# A nanobody against valyl-tRNA synthetase, one mutation at a time

Let's begin with a valine. It sits on a helix of the target, a small hydrophobic foothold with a lysine about a turn away on either side. The target is a Vibrionaceae valyl-tRNA synthetase, or possibly one domain of it, and our binder is a nanobody. Every structure and outcome we discuss reflects a computed picture of the interface, with nothing measured at the bench.

Here is the target: MNKVKMAIVAGSLMLATGHAYAVSDSAKIGANAGAMIYCYEHVASPSQHAKYKLLKLNTYDEYKKLPDGARAKALVVKKAAEDGDYLGDRLDKGRCDSLRKMLYIKYN

And here is the starting nanobody: QVQLQESGGGLVQPGGSLRLSCAASGFTIRKAFMSWVRQAPGEGREWVSGIVVNDDTTDYADSVKGRFTIARDNVKNTLYLLMDSLKSDDTAVYYCAKITLLSRRGPVHIEFSWGQGTQVTVSS

Predicted structure:
């Protein structure tokens, strides 16, 4: 019940859940942009360079298009992910591989 | 305790310039994500600019790009906003803000801490 309410409505009572949802979306966009930088610099094999460079551009473009307030919040999350902290989880080879594959599907 | 004290506001004609200052205490800005936020009469707070002080990564609201510059002085523990080519739409109370990520496990929470603000008035 609670997750369905958070996903469905942006009315006056749901403004808090809609507001939290909007913050979560911008945070994820920032985190993905930072993660592609981290993964490219610390995890990528030579054969993966082209895909990570493409995904760095795609995630940065999506981040750059955020409205000013959302982009400010996303920047904080992006910088954490650049240091390997992806929304509270440490980036490692396995998580980088999973994110790369998911984001490649998202943009292609 | 985190304390932020803004200063440098005033009355200026369109096309004019101002430098705002924000003296920080209770933390070192060198390790912080700092921002300027403004609030025009009858409106909500609008983010203006931010800086990741550690590496000087900056960003600006579209409405101020090319006119405003965020800067810092780590020795004085002070944040600046250099405002050029001011327009009447820039009239607002300007707040210095510290942005903090809360929670190490679970959902990321983002919180703003800010000072009392300084008034900037741009009028012909």
């Amino acid at each position: 019940m609670n997750k369905v309410k958070m996903a469905i409505v942006a009315g006056s009572l749901m403004l808090a859940t809609g507001h939290a949802y909007a913050v979560s979306d911008s945070a994820k966009i920032g985190a993905n942009a930072g993660a592609m930088i981290y993964c490219y610099e610390h995890v990528a094999s030579p054969s993966q360079h082209a895909k990570y460079k493409l995904l760095k551009l795609n995630t940065y473009d999506e981040y750059k298009k955020l409205p000013d307030g959302a982009r400010a919040k996303a920047l904080v999350v992006k910088k954490a992910a650049e240091d390997g902290d992806y929304l509270g989880d440490r980036l490692d080879k396995g998580r980088c591989d999973s994110l790369r594959k998911m984001l490649y599907i998202k943009y292609n | 305790q985190v304390q932020l004290q803004e200063s440098g506001g005033g009355l200026v004609q369109p096309g004019g310039s101002l430098r705002l200052s924000c003296a920080a205490s209770g933390f070192t800005i060198r390790k912080a994500f700092m921002s300027w936020v403004r609030q025009a009469p009858g409106e909500g707070r609008e983010w203006v600019s931010g800086i990741v002080v550690n590496d000087d990564t900056t960003d600006y609201a579209d409405s101020v790009k090319g006119r405003f510059t965020i800067a810092r002085d780590n020795v004085k523990n002070t944040l600046y906003l250099l405002m050029d080519s001011l327009k009447s739409d820039d009239t607002a109370v300007y707040y210095c803000a510290k942005i903090t990520l809360l929670s190490r496990r679970g959902p990321v929470h983002i919180e703003f801490s800010w000072g009392q603000g300084t008034q900037v008035t741009v009028s012909s």

We number each chain sequentially, with no antibody scheme, which makes our valine Val76. The binder surrounds it with Phe33 from CDR1 and Ile99 and Leu101 from CDR3. CDR2 supplies salt bridges, from Asp55 to target Lys79 and from Asp59 to target Arg71, while Trp47 of the framework rests against target Asp68 and Ala72. Each mutant is built on the current lead, the best design so far, and judged against it.

## Phe33Gln

We start in CDR1 with Phe33Gln, and predicted binding is reduced. The phenylalanine ring lies against target Leu75 and Val76, whereas the glutamine mutant cannot be placed reliably on the target. A polar amide is presumably a poor cover for these hydrophobic side chains. We keep Phe33.

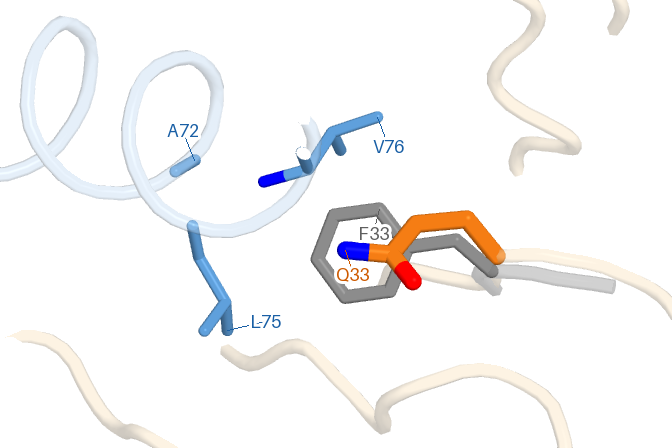
Phe33Gln is laid onto the earlier pose near target Ala72, Leu75 and Val76, with the old side chain gray, the new one orange and the target's residues blue. Here and below, any dashes link polar atoms that lie close in one sampled model; a bond that most other predictions lack is treated as absent in the text.

## Val53Pro

Val53Pro, in CDR2, comes out ahead in the prediction. The valine has no lasting contact with the target, but proline leans against target Lys79. The binder also moves: its Asp62 gains a salt bridge to target Arg71, and its Arg104 meets target Asp85. Less favorably, binder Phe33 leaves target Leu75, and binder Asp55 nears the like charge of target Glu82.

Proline restricts the backbone, so it may hold the loop in a shape that suits the lysine's hydrocarbon stem. This mutant becomes the current lead.

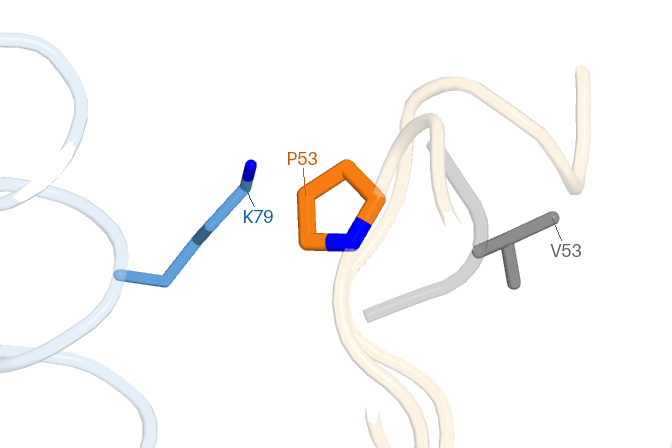
Val53Pro appears beside target Lys79, with the old binder laid onto the new pose.

## Asp55Thr

With Asp55Thr, further along CDR2, predicted binding is reduced. Aspartate pairs with target Lys79 while sitting near Glu82; threonine holds on to neither. The pose changes, and a backbone hydrogen bond between binder Val108 and target Lys73 disappears. The salt bridge seems to be worth more than relief from the neighboring negative charge, so Asp55 stays.

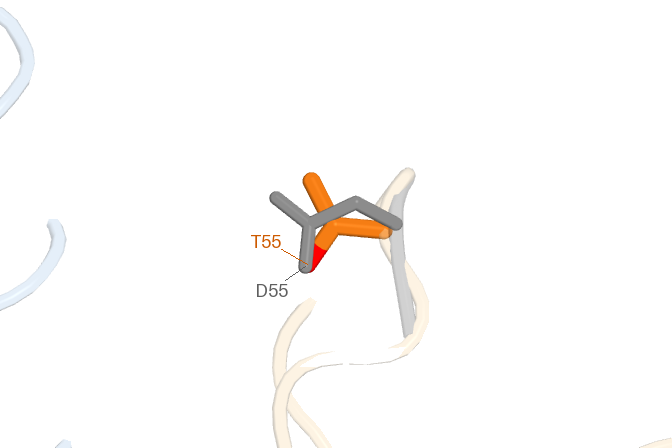
Asp55Thr is shown with the old binder laid onto the new pose and no target residue near enough to draw.

## Gly50Phe

Gly50Phe falls far behind in the prediction. This CDR2 glycine just grazes target Leu75, and with phenylalanine there, no dependable arrangement of the complex emerges. Glycine has only a hydrogen for a side chain, and a large ring probably has nowhere to go. Gly50 remains.

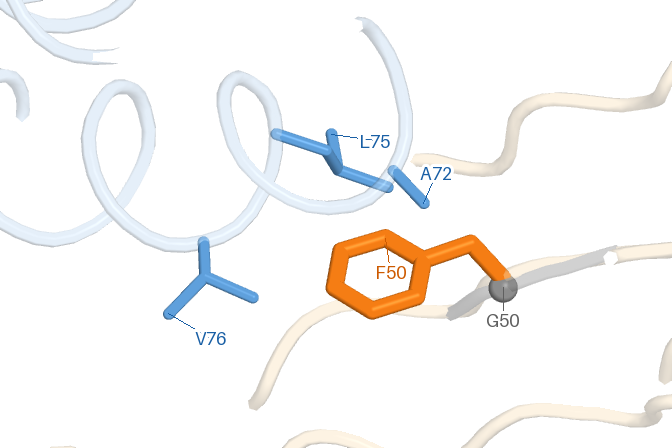
Gly50Phe is superimposed on the earlier pose beside target Ala72, Leu75 and Val76.

## Phe33Gln with Pro53 in place

Now we see Phe33Gln on the proline-bearing lead, where it comes out behind in the prediction. Here the ring touches target Val76 and Lys79. Glutamine keeps only Val76, and as the binder shifts, its Val108 loses both its packing and its backbone hydrogen bond with target Lys73. A broad nonpolar face likely spans the valine and the lysine's stem better than an amide can. We stay with phenylalanine.

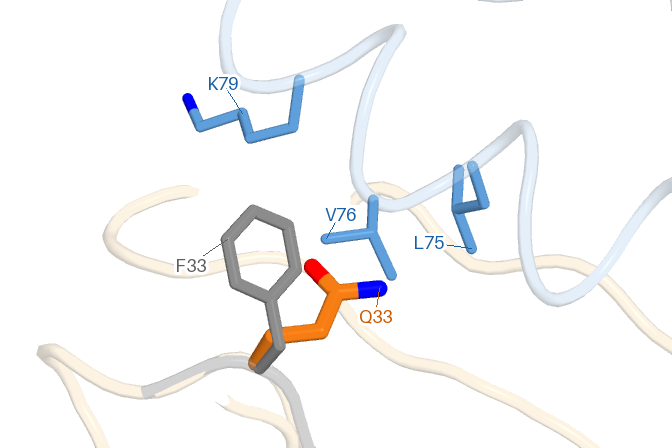
Phe33Gln is seen with target Leu75, Val76 and Lys79, the old binder laid onto the new pose.

## Leu101Ile

Moving to CDR3, Leu101Ile reduces predicted binding. Both isomers touch target Val76, so that contact does not explain the difference. The binder does settle differently, with its Val108 parting from target Lys73. Isoleucine branches closer to the backbone, and perhaps the loop is sensitive to side-chain shape here. Leu101 is retained.

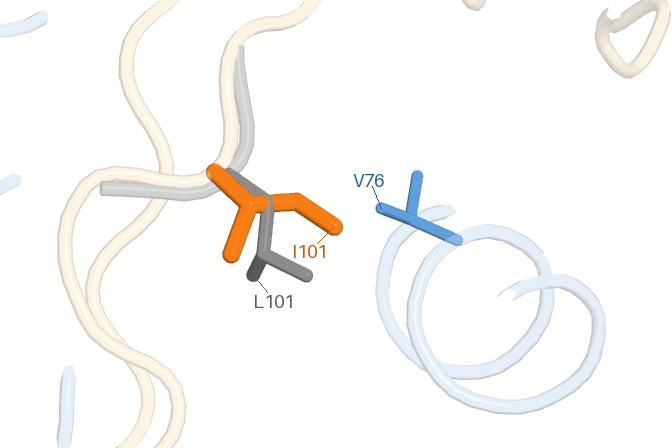
Leu101Ile faces target Val76, with the old binder superimposed on the new pose.

## Phe112Tyr

Phe112Tyr, also in CDR3, greatly improves predicted binding. Neither ring makes a persistent contact with the target, so the contacts leave this gain unexplained. The added hydroxyl might favor a different loop conformation or a more polar environment, but that is conjecture.

Notice that the pose shifts and the backbone hydrogen bond between binder Val108 and target Lys73 is lost here too. Its loss alone is therefore a weak explanation for the earlier setbacks. Tyr112 joins Pro53 in the current lead.

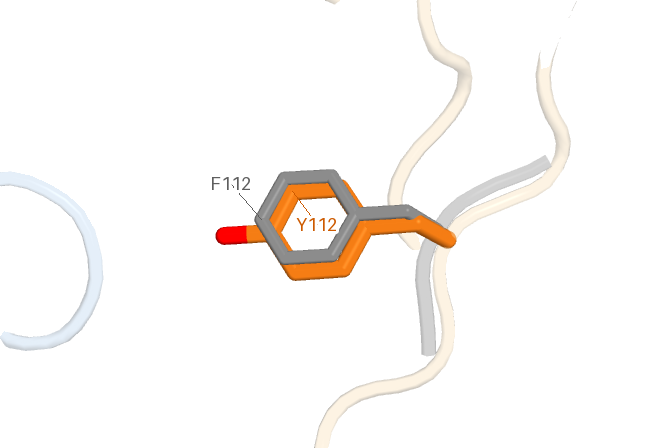
Phe112Tyr is shown with no target residue close enough to be drawn.

## Leu101Trp

The Leu101Trp mutant trails the current lead in the prediction. Leucine touches target Val76, and tryptophan extends that reach to Val77 and Ala80. But the binder repositions, and its Arg104 loses its packing and salt bridge with target Asp85. Taken with the isoleucine result, this suggests that leucine's shape suits the way CDR3 sits, and that covering more surface need not help. We keep leucine.

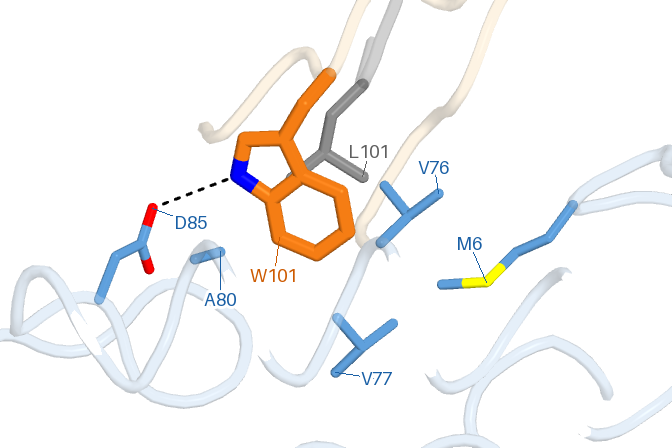
Leu101Trp is drawn among target Met6, Val76, Val77, Ala80 and Asp85, with the old binder laid onto the new pose.

## Arg105Phe

Arg105Phe leaves predicted binding essentially unchanged. This CDR3 arginine reaches a target loop, where it lies against Gly88, hydrogen-bonds to that residue's backbone and forms a salt bridge with Asp89. Phenylalanine finds no steady partner. In the altered pose, binder Arg104 also lets go of target Asp85, while binder Val108 picks up target Leu87.

The new hydrophobic contact may compensate, or these salt bridges may contribute little, which would also caution us against blaming Arg104 for the previous result. With no gain, Arg105 stays.

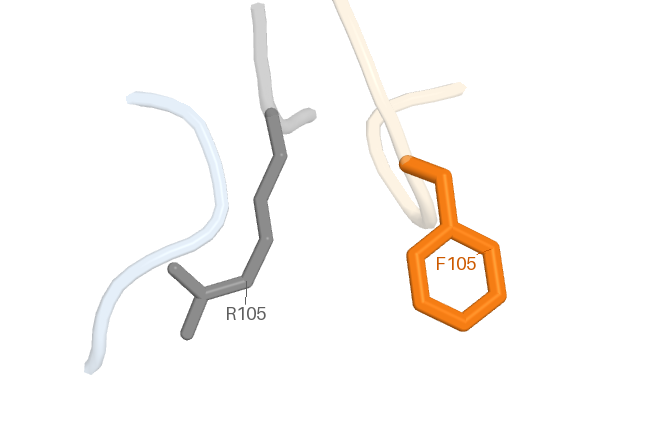
Arg105Phe appears with the old binder laid onto the new pose and no target residue within drawing range.

## Asp59Leu

Back in CDR2, Asp59Leu sharply reduces predicted binding. The aspartate makes a hydrogen bond to target Tyr63 and a salt bridge to target Arg71. Leucine is roughly similar in size but can form neither, and the mutant has no trustworthy placement. That points to a need for the carboxylate, which we keep.

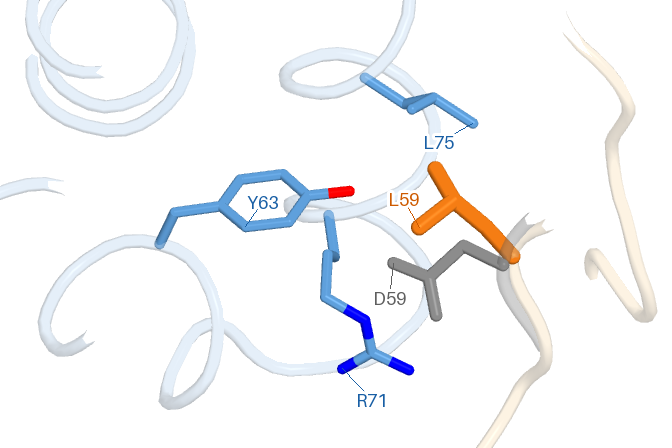
Asp59Leu is laid onto the earlier pose near target Tyr63, Arg71 and Leu75.

## Asp59Phe

At the same position, Asp59Phe comes out far behind in the prediction. An aromatic ring can in principle stack against an arginine or a tyrosine, yet no convincing complex results. Apparently it cannot stand in for the aspartate's polar bonds to target Tyr63 and Arg71. The current lead stands.

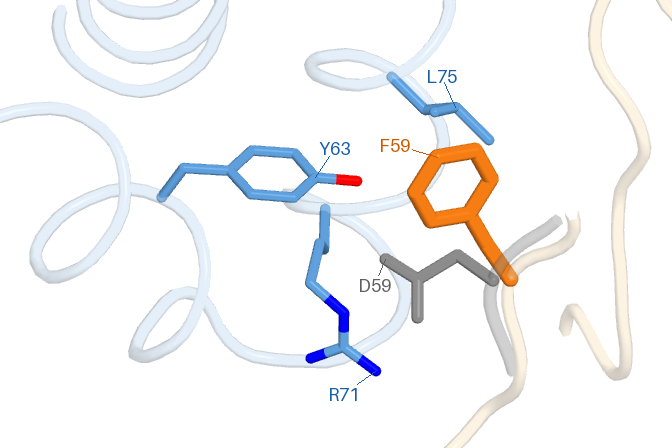
Asp59Phe is overlaid on the earlier pose with target Tyr63, Arg71 and Leu75.

## Phe33Trp

For Phe33Trp, predicted binding is greatly reduced. Phenylalanine fits against target Val76 and Lys79, while tryptophan leaves the binder's position uncertain. The side chain is still aromatic, so the likely trouble is the size or shape of the fused rings. The mutation is set aside.

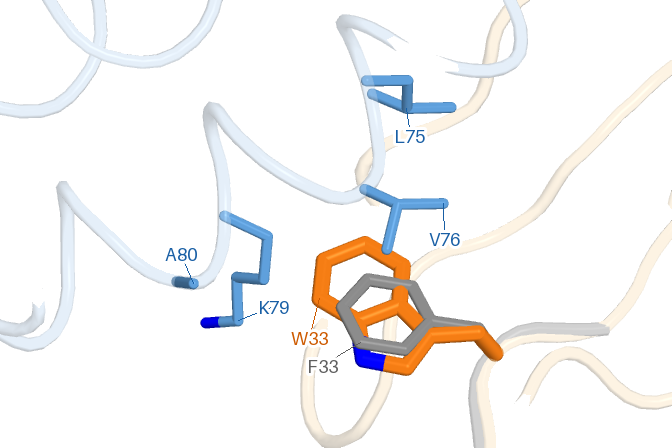
Phe33Trp is placed on the earlier pose beside target Leu75, Val76, Lys79 and Ala80.

## Phe33Leu

Phe33Leu puts the mutant far behind in the prediction. Leucine preserves hydrophobic character, but we get no reliable pose in which to look for the old contacts with target Val76 and Lys79. With glutamine, tryptophan and leucine all behind, we can infer that this spot favors a flat, nonpolar ring of phenylalanine's size. Phe33 carries on.

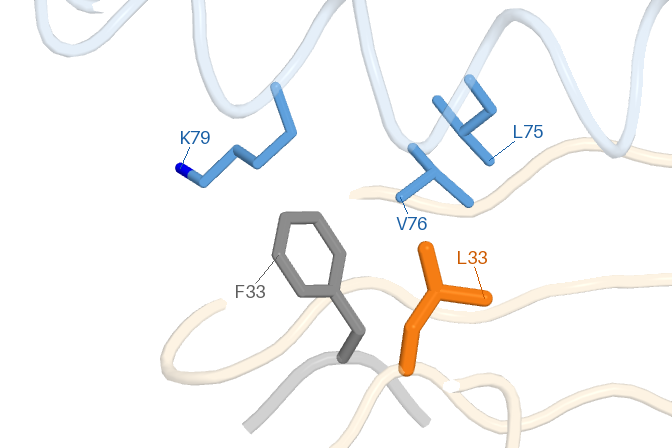
Phe33Leu is shown next to target Leu75, Val76 and Lys79.

## Ile110Leu

Ile110Leu, in CDR3, improves predicted binding. Both side chains nestle against target Lys73 and Val76, so the partners alone cannot tell us why. Moving the branch one carbon outward may give a closer fit between the valine and the lysine's stem. The current lead now carries Val53Pro+Ile110Leu+Phe112Tyr.

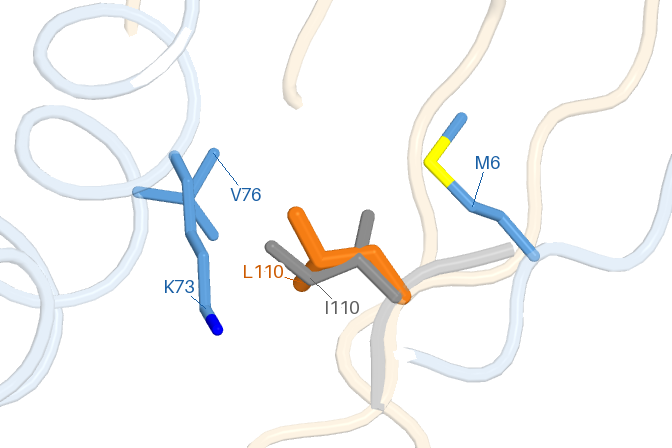
Ile110Leu sits near target Met6, Lys73 and Val76, with the old binder laid onto the new pose.

## Asp59Ser

With Asp59Ser, predicted binding drops steeply. In the current lead, the aspartate forms salt bridges with target Lys64 as well as Arg71, and still hydrogen-bonds to Tyr63. Serine only brushes target Tyr63, Arg71 and Leu75. The binder shifts, separating its Pro53 from target Lys79, its Ile99 from target Val76 and its Arg104 from target Gly88. Polarity alone appears insufficient without aspartate's charge and reach, so Asp59 is kept.

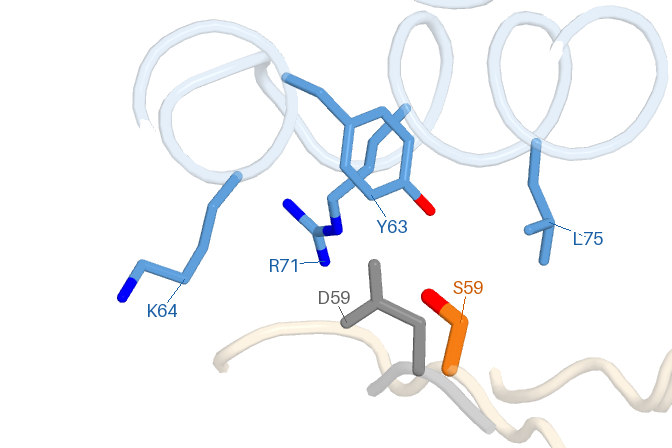
Asp59Ser is shown with target Tyr63, Lys64, Arg71 and Leu75.

## Asp59Phe with Leu110 in place

Made on this newer lead, Asp59Phe finishes far behind in the prediction. It removes the carboxylate that links target Tyr63, Lys64 and Arg71, and the binder finds no credible seat. Every replacement we have seen here is neutral and every one is costly, consistent with a basic patch that needs an acidic partner. The aspartate stays.

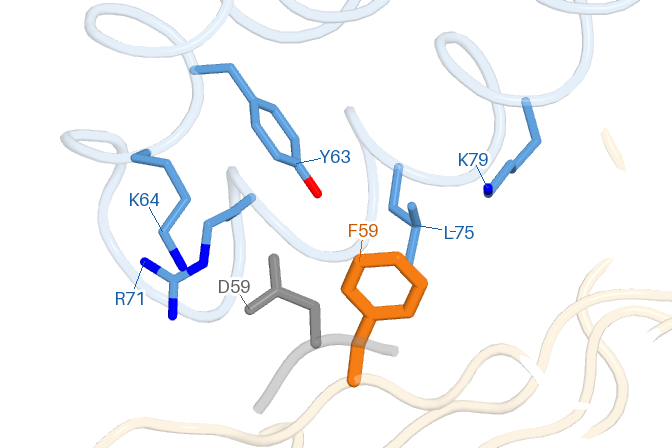
Asp59Phe is laid onto the earlier pose among target Tyr63, Lys64, Arg71, Leu75 and Lys79.

## Leu110Trp

Leu110Trp brings a large reduction in predicted binding. Tryptophan keeps leucine's contacts with target Lys73 and Val76 and adds Val77, but the pose changes. Binder Phe33 gains target Ala72 and binder Trp47 gains target Gly69, while binder Phe33 and Pro53 both lose target Lys79. Binder Asp55 also moves away from target Glu82. The bulky ring plausibly levers the nanobody out of its preferred position along the helix. We hold on to Leu110.

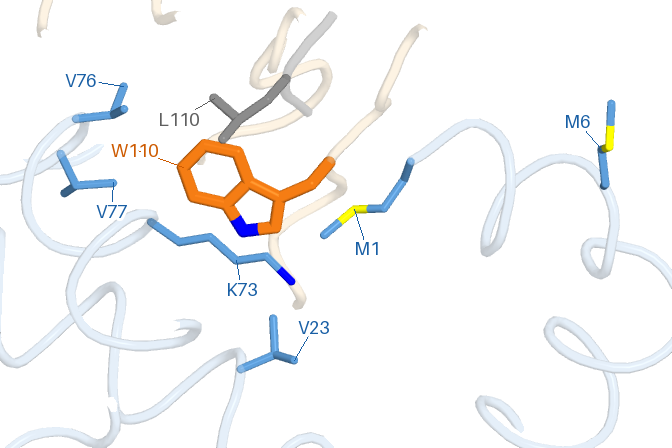
Leu110Trp is drawn with target Met1, Met6, Val23, Lys73, Val76 and Val77.

## Tyr112His

Tyr112His comes out about level in the prediction. Neither residue engages the target steadily. Elsewhere, binder Asp59 gains packing against target Arg71, and binder Ile99 slips off target Val76. Histidine and tyrosine both offer a ring with a polar group, which phenylalanine lacks. That could be what this position prefers, though the contacts do not establish it. Tyr112 is retained.

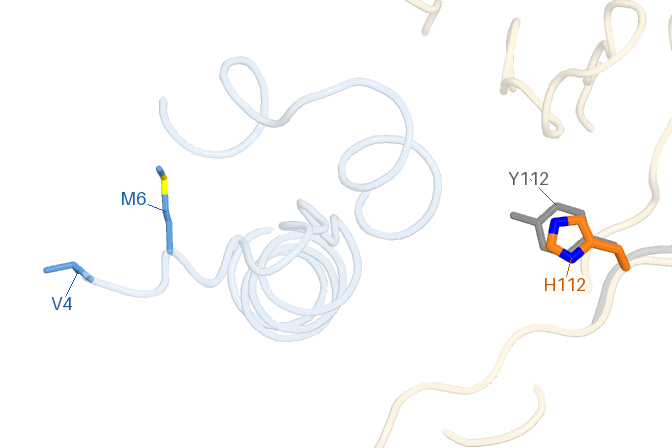
Tyr112His is shown near target Val4 and Met6.

## Val53Pro+Ile110Leu+Phe112Tyr

This brings us to the best design of the series, Val53Pro+Ile110Leu+Phe112Tyr. It comes out far ahead of the start in the prediction, and its interface is modelled with confidence.

Here is its sequence: QVQLQESGGGLVQPGGSLRLSCAASGFTIRKAFMSWVRQAPGEGREWVSGIVPNDDTTDYADSVKGRFTIARDNVKNTLYLLMDSLKSDDTAVYYCAKITLLSRRGPVHLEYSWGQGTQVTVSS

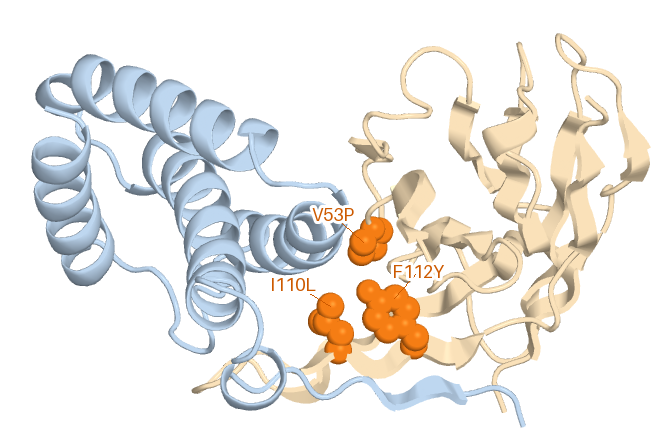
The whole final complex shows the target in pale blue and the binder in pale orange, with the side chains of Val53Pro+Ile110Leu+Phe112Tyr as orange spheres.

## What this target wants from a binder

The predictions favor an acidic anchor beside a closely fitted hydrophobic patch. The anchor is binder Asp59, facing target Tyr63, Lys64 and Arg71. The patch centers on target Val76 and is best served, among the residues tried, by phenylalanine at binder position 33 and leucine at 110. Leucine is also preferred at binder position 101, although it has no steady contact in the final model.

Around that core, target Lys79 is best met by the binder's Pro53 against its side chain and Asp55 against its charge. Binder position 112 favors a polar ring, tyrosine or histidine, for reasons that may be indirect. Binder Arg105 looks more negotiable, despite its bonds to the target's loop.

As for what to avoid, the predictions argue against removing the charge at binder positions 55 or 59, exchanging the ring at 33, or putting large aromatics at 50, 101 or 110. On this helix, they favor a side chain that fits over one that simply touches more of the target.